Student: The target is Methyltransferase like 11B from Percomorphaceae.

Target sequence: SSDCCNREKQFYYRAQKFYEDVPASEEGMMGDFVEISNVDLEGSRQFLKRFGPGKAGTHCALDCGSGIGRVSKGVLLPVFEKLELADMMEHFLLHAHEEYLGEDADRVETYYCFNLQEFTPPKNKYDVIWMQWVACHLTDKDLMNFLFRCRKSLRPNGVIILKDNMARQGCKLDPIDSSISRHLDIMKVIIAKAGLEILAVQHQEGFPEIIMPVWMIAMKPV

Starting minibinder: MIEEVFIDDMFVGKEFREEYINEKGELVKVYTFETEDGDIYYLLFVKDYVFIFTEEKYKKLVS

Predicted complex (target, then binder):
């Protein structure tokens, strides 16, 4: 109905407005929790190693909801020859290219300034598609549909890796930044409906308890 | 229904619009891609990389 469409438009619009005022910096990306960035990146690097040689390739990765490229720089570029970034905020991608990635920017072929719910990534290109702290900004339907589209973008033996806060119960909407935190079981249902099979599920250790639990999920096409 | 926009199609079906020299002295070639529904995307080719924007995001960039 038009009321449902208007609510979805407001949901996405509010997130966009929130991020328009976020500076293109690590402090902007991490907010009050910039000190956990190294713990987050190390956890991600260890999880990614589970899918290394003999499994996923190391030719190209896609950083979905990349921001300024914190995960790109700390996790993906050390492993993958080439990288591409997608984010809805133009000032984040410009900063990634012009400053944050430094000389490693030469290994980025394309920056996609798209809302993910409207983005169909290139076919058969990526060994890893990384989604961190962006699934929370997609409705259930749009998340399912985006994950489904990502299946066609994977190279053989490629994987999708999702890392996000998972609610301790049900779903929790934060109206300030327009994010939806879902219980891990709910996320698993969405992944299954997207035609993906879960390869691994791992809790991120080392975060303060005030932070909602963060989980890493690796998946591949059924 | 909203049609999915395939990036590969944008690279093939793009139309040249303009070119200019940016503040770094680099040549930027601007192309657009228009869907059947009238949605417009901007492709900015610079050296060995490309930025691709939706129309809304491109307009914010150049405003």
């Amino acid at each position: 109905s038009s009321d449902c469409c208007n609510r979805e438009k407001q949901f996405y619009y509010r997130a966009q407005k929130f991020y328009e005022d976020v500076p293109a910096s690590e402090e902007g990306m991490m907010g009050d929790f910039v000190e956990i960035s190294n713990v987050d990146l190390e956890g991600s690097r260890q999880f990614l190693k589970r899918f290394g040689p003999g499994k996923a390739g190391t030719h190209c990765a896609l950083d979905c909801g990349s921001g300024i490229g914190r995960v790109s720089k700390g996790v993906l570029l050390p492993v993958f020859e080439k990288l591409e970034l997608a984010d809805m905020m133009e000032h984040f991608l410009l900063h990634a290219h012009e400053e944050y990635l430094g000389e490693d920017a030469d290994r980025v072929e394309t920056y996609y300034c798209f809302n993910l719910q409207e983005f169909t990534p290139p076919k058969n290109k990526y060994d890893v598609i990384w989604m961190q702290w962006v699934a929370c900004h997609l409705t259930d339907k749009d998340l399912m549909n985006f994950l489904f589209r990502c299946r066609k973008s994977l190279r053989p033996n490629g994987v999708i890796i999702l890392k996000d806060n998972m609610a301790r119960q049900g779903c929790k909407l934060d109206p300030i930044d327009s994010s939806i935190s879902r219980h891990l079981d709910i996320m698993k249902v969405i992944i299954a409906k997207a035609g993906l099979e879960i390869l691994a599920v791992q809790h991120q250790e080392g975060f303060p308890e005030i932070i909602m639990p963060v989980w890493m999920i690796a998946m591949k096409p059924v | 229904m909203i049609e999915e926009v395939f990036i590969d199609d944008m690279f093939v079906g793009k139309e040249f619009r303009e070119e200019y020299i940016n503040e770094k002295g680099e040549l930027v070639k601007v192309y657009t891609f228009e869907t059947e529904d009238g949605d417009i995307y901007y492709l900015l080719f610079v050296k060995d990389y490309v930025f691709i924007f939706t129309e809304e995001k491109y307009k914010k960039l150049v405003s």

Tutor: Every structure and binding outcome here is computed rather than measured.

Student: The first round makes M10->W and Y49->L in the binder. M10 rests against the target's F114, while Y49 hydrogen-bonds to the target's H97 and lies against H97 and Y111. Is the variant expected to bind less well than the starting design?

Tutor: No, comparable binding is predicted. W10 still meets the target's F114, and L49 still touches H97 and Y111, without the hydrogen bond. That bond may matter little, though the mutations could offset each other. The starting design remains the parent sequence, the best so far, on which new mutations are made.

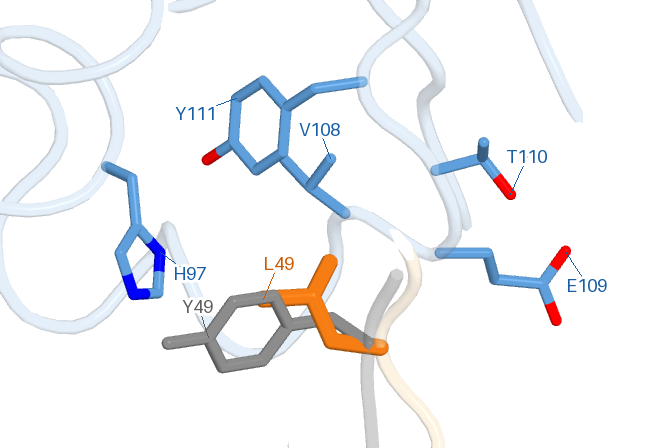
Y49->L beside target H97, E109 and Y111, with the old side chain gray, the new one orange and target residues blue. Throughout, dashed lines are the polar contacts of just the one model drawn; only those that persist from model to model count as bonds in the text.

Student: Next come K24->R and F53->Y. The binder's K24 sits in a loop with no steady target contact, and F53, on strand 4, touches the target's C113. Would these hurt how the binder sticks?

Tutor: No, they are predicted to help, and both enter the parent sequence. Y53 keeps the C113 contact and hydrogen-bonds to the target's E90, while R24 reaches the target's E98. The pose shifts, and the binder's E4 and F6 lose their contacts. A hydroxyl and a positive side chain both plausibly suit these glutamates, so neither gets sole credit.

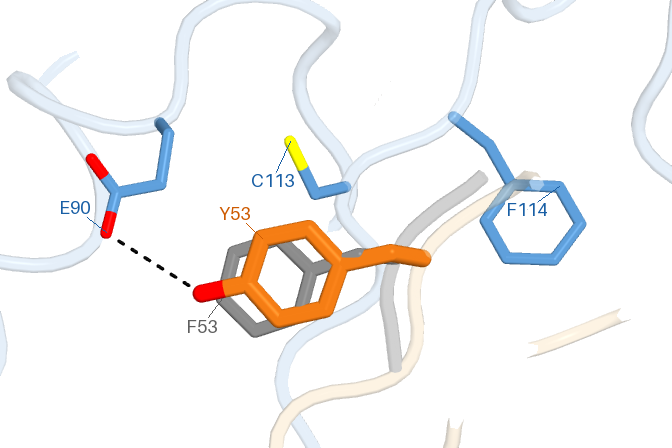
F53->Y beside target E90, C113 and F114.

Student: The binder's F51, also on strand 4, lies against the target's L93, L94 and Y111. If F51->W were made, would binding suffer?

Tutor: Yes, predicted binding suffers badly, and the parent sequence stands. The variant has no reliable placement on the target, so there are no new contacts to interpret. Perhaps the larger ring cannot be accommodated in this parent sequence's pose.

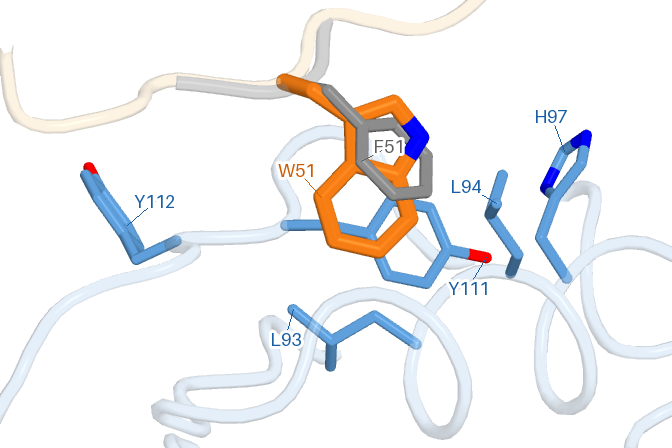
F51->W laid onto the earlier design's pose, beside target L93, L94, H97 and Y111.

Student: What about F51->Y at that same spot, together with Y41->W on strand 3, where the tyrosine touches the target's F114? Does the pair favour binding or disfavour it?

Tutor: The pair is predicted to disfavour it strongly, and neither mutation is kept. Again no trustworthy pose emerges. A hydroxyl might be costly beside the target's leucines, or tryptophan might crowd its F114, but the effects cannot be separated.

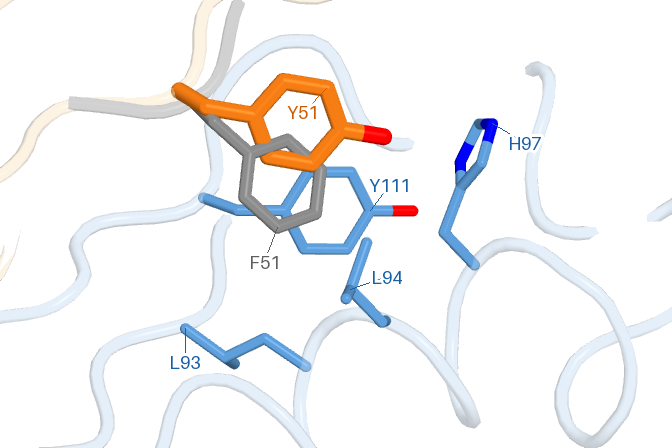
F51->Y laid onto the earlier design's pose, beside target L93, L94, H97 and Y111.

Student: Now Y49->K and L61->H. The binder's Y49 hydrogen-bonds to the target's H97 and also touches E109 and Y111; L61, on helix 2, only grazes the target's E90. How would you characterise the impact on the bound state?

Tutor: The modelled bound state is stabilised, and both mutations carry forward. K49 hydrogen-bonds to the target's backbone at A105, D106 and V108, and H61 hydrogen-bonds to E90. The pose shifts, bringing the binder's I7 against the target's Y112 and P122, and F6 back to the target's K123. Lysine's amine probably suits the backbone carbonyls at this helix end, and histidine offers glutamate a polar partner that leucine cannot. Either or both could explain the gain.

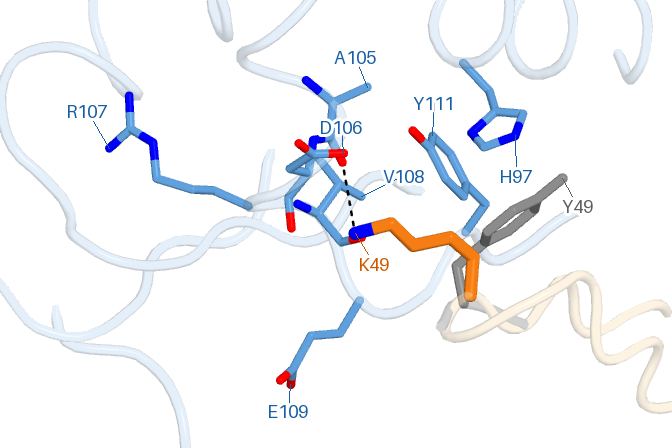
Y49->K beside target H97, A105, D106 and V108.

Student: The binder's F51 now touches the target's L94, H97 and Y111. Were the binder to carry F51->S, how would it fare relative to the parent sequence?

Tutor: Likely far worse, so phenylalanine stays. The variant finds no convincing pose. Serine is small and polar, and presumably leaves this largely hydrophobic patch uncovered.

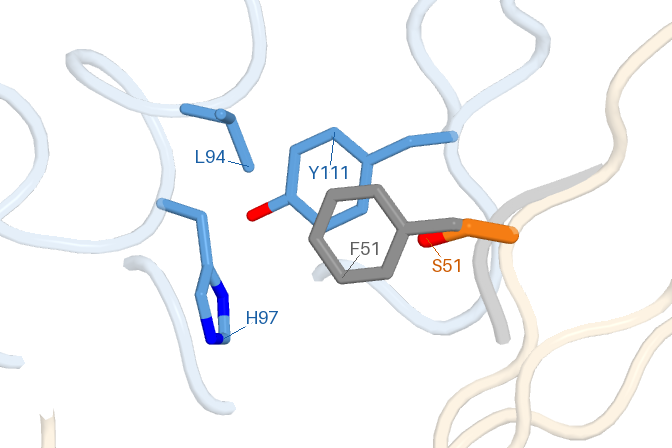
F51->S laid onto the earlier design's pose, beside target L94, H97 and Y111.

Student: The next round pairs F6->D with I52->Y. The binder's F6, in a loop, touches the target's K123. Its I52 lies against the target's T110, Y112 and F114, and pairs backbone to backbone with Y111 and C113. Would weaker binding be expected?

Tutor: Yes, much weaker binding is predicted, and both are dropped. With no dependable pose, any reason is a guess. Tyrosine may be too bulky where the binder's strand joins the target's, and aspartate removes the loop's aromatic surface.

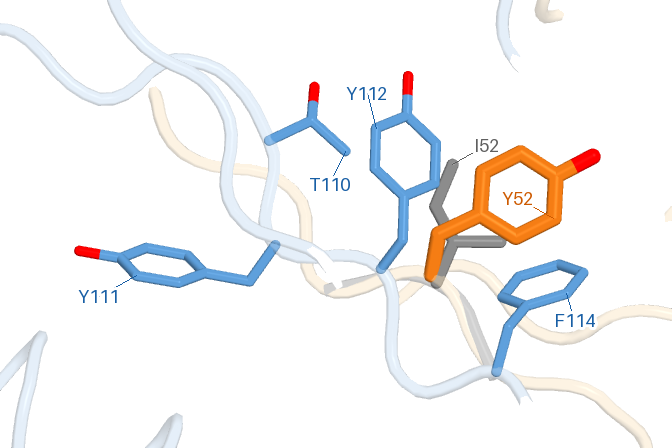
I52->Y beside target T110, Y111, Y112 and F114.

Student: F51->W comes up again, with the phenylalanine still against the target's L94, H97 and Y111. Would it hurt how this binder sticks?

Tutor: No, this time it is predicted to help, and W51 joins the parent sequence. It keeps those contacts and reaches the target's L93, although the binder's K49 loses some packing. The broader ring probably covers the patch more fully. Since the earlier attempt, the binder has changed only by Y49->K and L61->H, so the slimmer neighbour at 49 or the shifted pose may make room. A mutation's effect can reverse when its surroundings change.

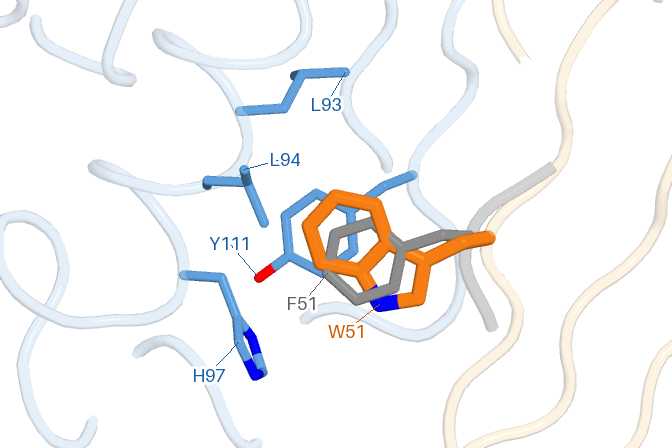
F51->W beside target L93, L94, H97 and Y111.

Student: The binder's T54, on strand 4, touches the target's F114. If T54->P were made, would binding suffer?

Tutor: Yes, it is expected to suffer greatly, so threonine stays. P54 still touches F114, but the binder's E4 loses the target's R149, and F6 loses the target's T120 and K123. The binder's E56 also comes near the like-charged E118 of the target. Proline restricts the backbone and lacks an amide hydrogen, so it may distort the strand and alter how the binder sits.

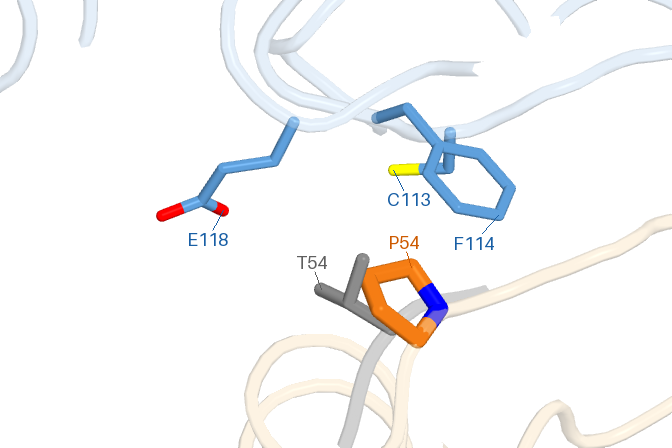
T54->P beside target C113, F114 and E118.

Student: Then I52->V, where the isoleucine side chain meets the target's T110, Y112 and F114. Does it favour binding or disfavour it?

Tutor: It heavily disfavours predicted binding and is not kept. V52 retains the backbone pairing and touches Y112 and F114, but no longer reaches T110. The same E4 and F6 contacts vanish, and the binder's E56 again approaches the target's E118. Valine is just one carbon smaller, which suggests that a close fit here helps seat the binder.

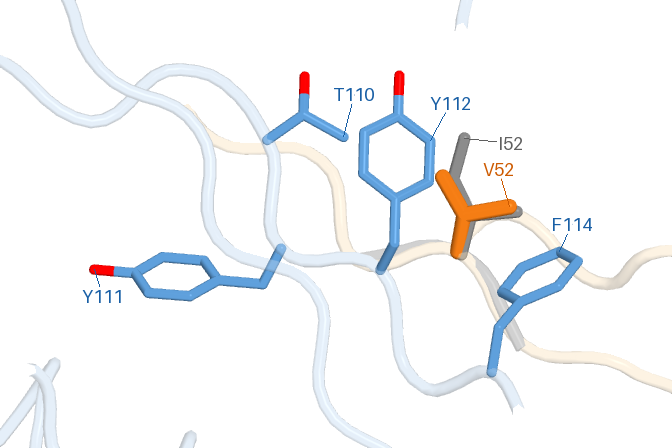
I52->V beside target T110, Y111, Y112 and F114.

Student: E23->S changes a binder loop residue with no lasting target contact. How would you characterise its impact on the bound state?

Tutor: The computed bound state is stabilised, and S23 enters the parent sequence. Serine makes no steady contact either, but elsewhere the binder's D8 now meets the target's P122 and K123. The effect may be indirect, through loop shape or reduced negative charge; the contacts do not settle it.

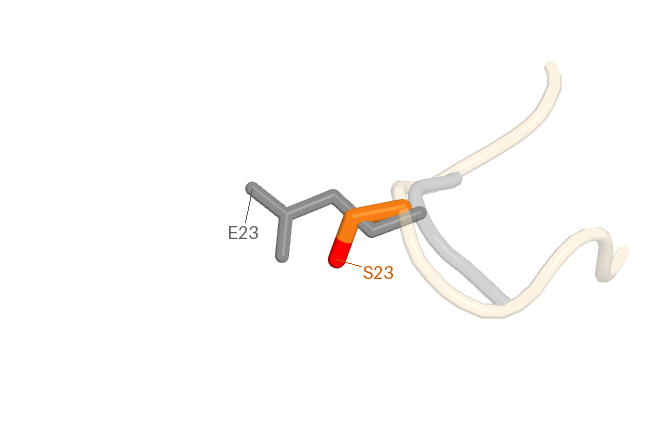
E23->S, with no target residue close enough to be drawn.

Student: The binder's E4, in a loop, lies against the target's T120 and R149. Were the binder to carry E4->D, how would it fare?

Tutor: Likely worse than the parent sequence, which stands. D4 has no steady contact, and the binder's F6 comes away from the target's T120, K123 and K152. The charge is unchanged, so glutamate's extra reach seems to be what counts.

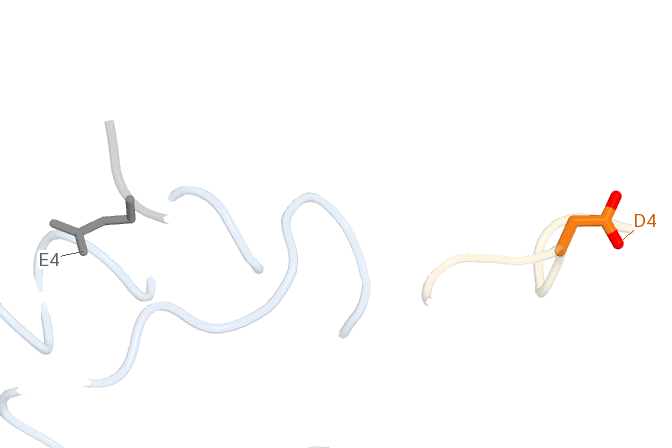
E4->D, with the old binder laid onto the new pose and no target residue close enough to be drawn.

Student: The binder's neighbouring E3 has no regular contact with the target. Would the E3->P variant be expected to bind less well than the parent sequence?

Tutor: Yes, far weaker binding is predicted, so E3 stays. P3 makes no steady contact itself, but the binder's E4 loses the target's R149, and F6 trades the target's T120 and K123 for K125. Proline may bend the loop so that its neighbours are poorly placed.

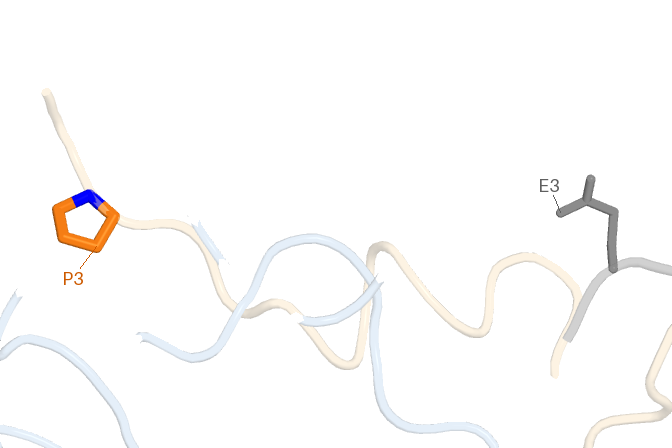
E3->P, with the old binder laid onto the new pose and no target residue close enough to be drawn.

Student: Now I52->V and T54->P come together. Both old side chains touch the target's F114, and the isoleucine also meets T110 and Y112. Would the combination hurt how the binder sticks?

Tutor: Yes, it is predicted to hurt a great deal, as each does alone, and it is discarded. The backbone pairing and F114 contacts survive, but V52 misses T110, and the binder's E4 and F6 again lose contacts. Neither mutation appears to compensate for the other.

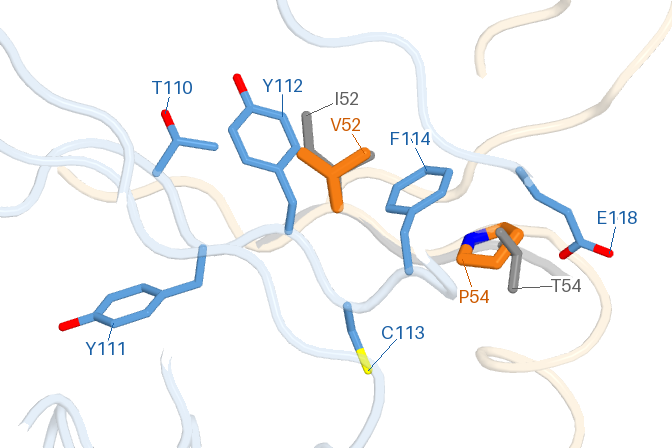
I52->V and T54->P beside target T110, Y112, F114 and E118.

Student: Consider K49->Q with W51->F. The binder's K49 touches the target's H97 and bonds to its backbone at A105, D106 and V108, while W51 covers the target's L93, L94, H97 and Y111. If both were made, would binding suffer?

Tutor: Yes, modelled binding suffers severely, and the parent sequence is unchanged. Q49 bonds to A105 and V108 but loses D106 and H97. F51 touches the same residues as tryptophan, with a smaller ring. Lost charge and reduced coverage could both contribute. The binder's E4 and F6 lose contacts here too, although that cannot be a complete explanation, since it also happens in the favourable K24->R and F53->Y round.

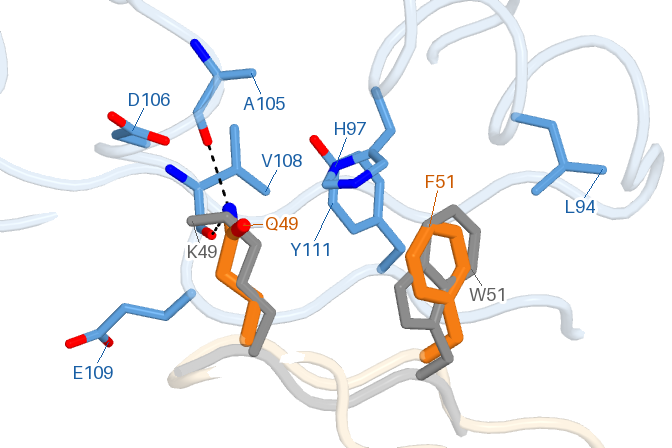
K49->Q and W51->F beside target L94, H97, A105, D106, V108 and Y111.

Student: Which design comes out best overall?

Tutor: The one carrying E23->S, K24->R, Y49->K, F51->W, F53->Y and L61->H. It is predicted to bind far better than the start, and its interface is modelled with confidence.

Final sequence: MIEEVFIDDMFVGKEFREEYINSRGELVKVYTFETEDGDIYYLLFVKDKVWIYTEEKYKKHVS

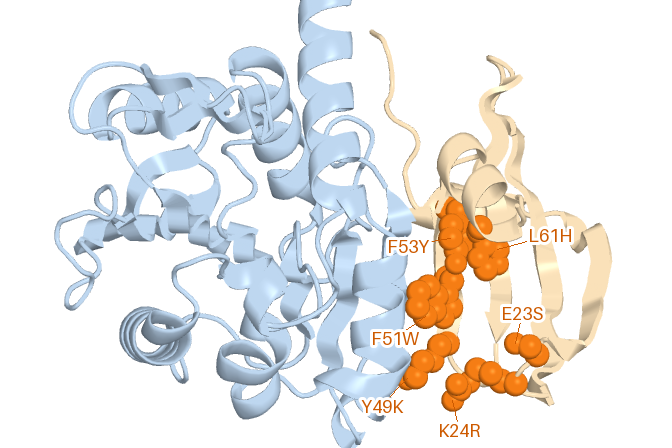
The whole final complex, with the target pale blue, the binder pale orange and side chains that differ from the start as orange spheres.

Student: So what does this target want from a binder?

Tutor: The predictions favour a strand whose backbone, at binder positions 50 and 52, pairs with the target's E109, Y111 and C113. Isoleucine suits 52, joining the binder's I7, M10, Y41 and T54 around the target's F114. Position 51 needs a hydrophobic aromatic ring against the target's L93, L94, H97 and Y111, with tryptophan preferred only once K49 and H61 are present.

Around that core, they favour lysine at 49 for the target's backbone carbonyls, and hydrogen-bonding side chains at 53 and 61 for its E90, though each arrives with a second mutation. Glutamate at 4 reaches the target's R149, beside the binder's aromatic F6, and serine is preferred to glutamate at 23. The binder's K57 bonds to the target's Q16 and N115, and K60 forms a salt bridge with the target's E20, but neither lysine is varied.

The predictions argue against proline at 3 or 54, serine at 51, and shortening the side chain at 4 or 52. Tyrosine at 51 or 52 is also suspect, though that evidence comes only from paired mutations.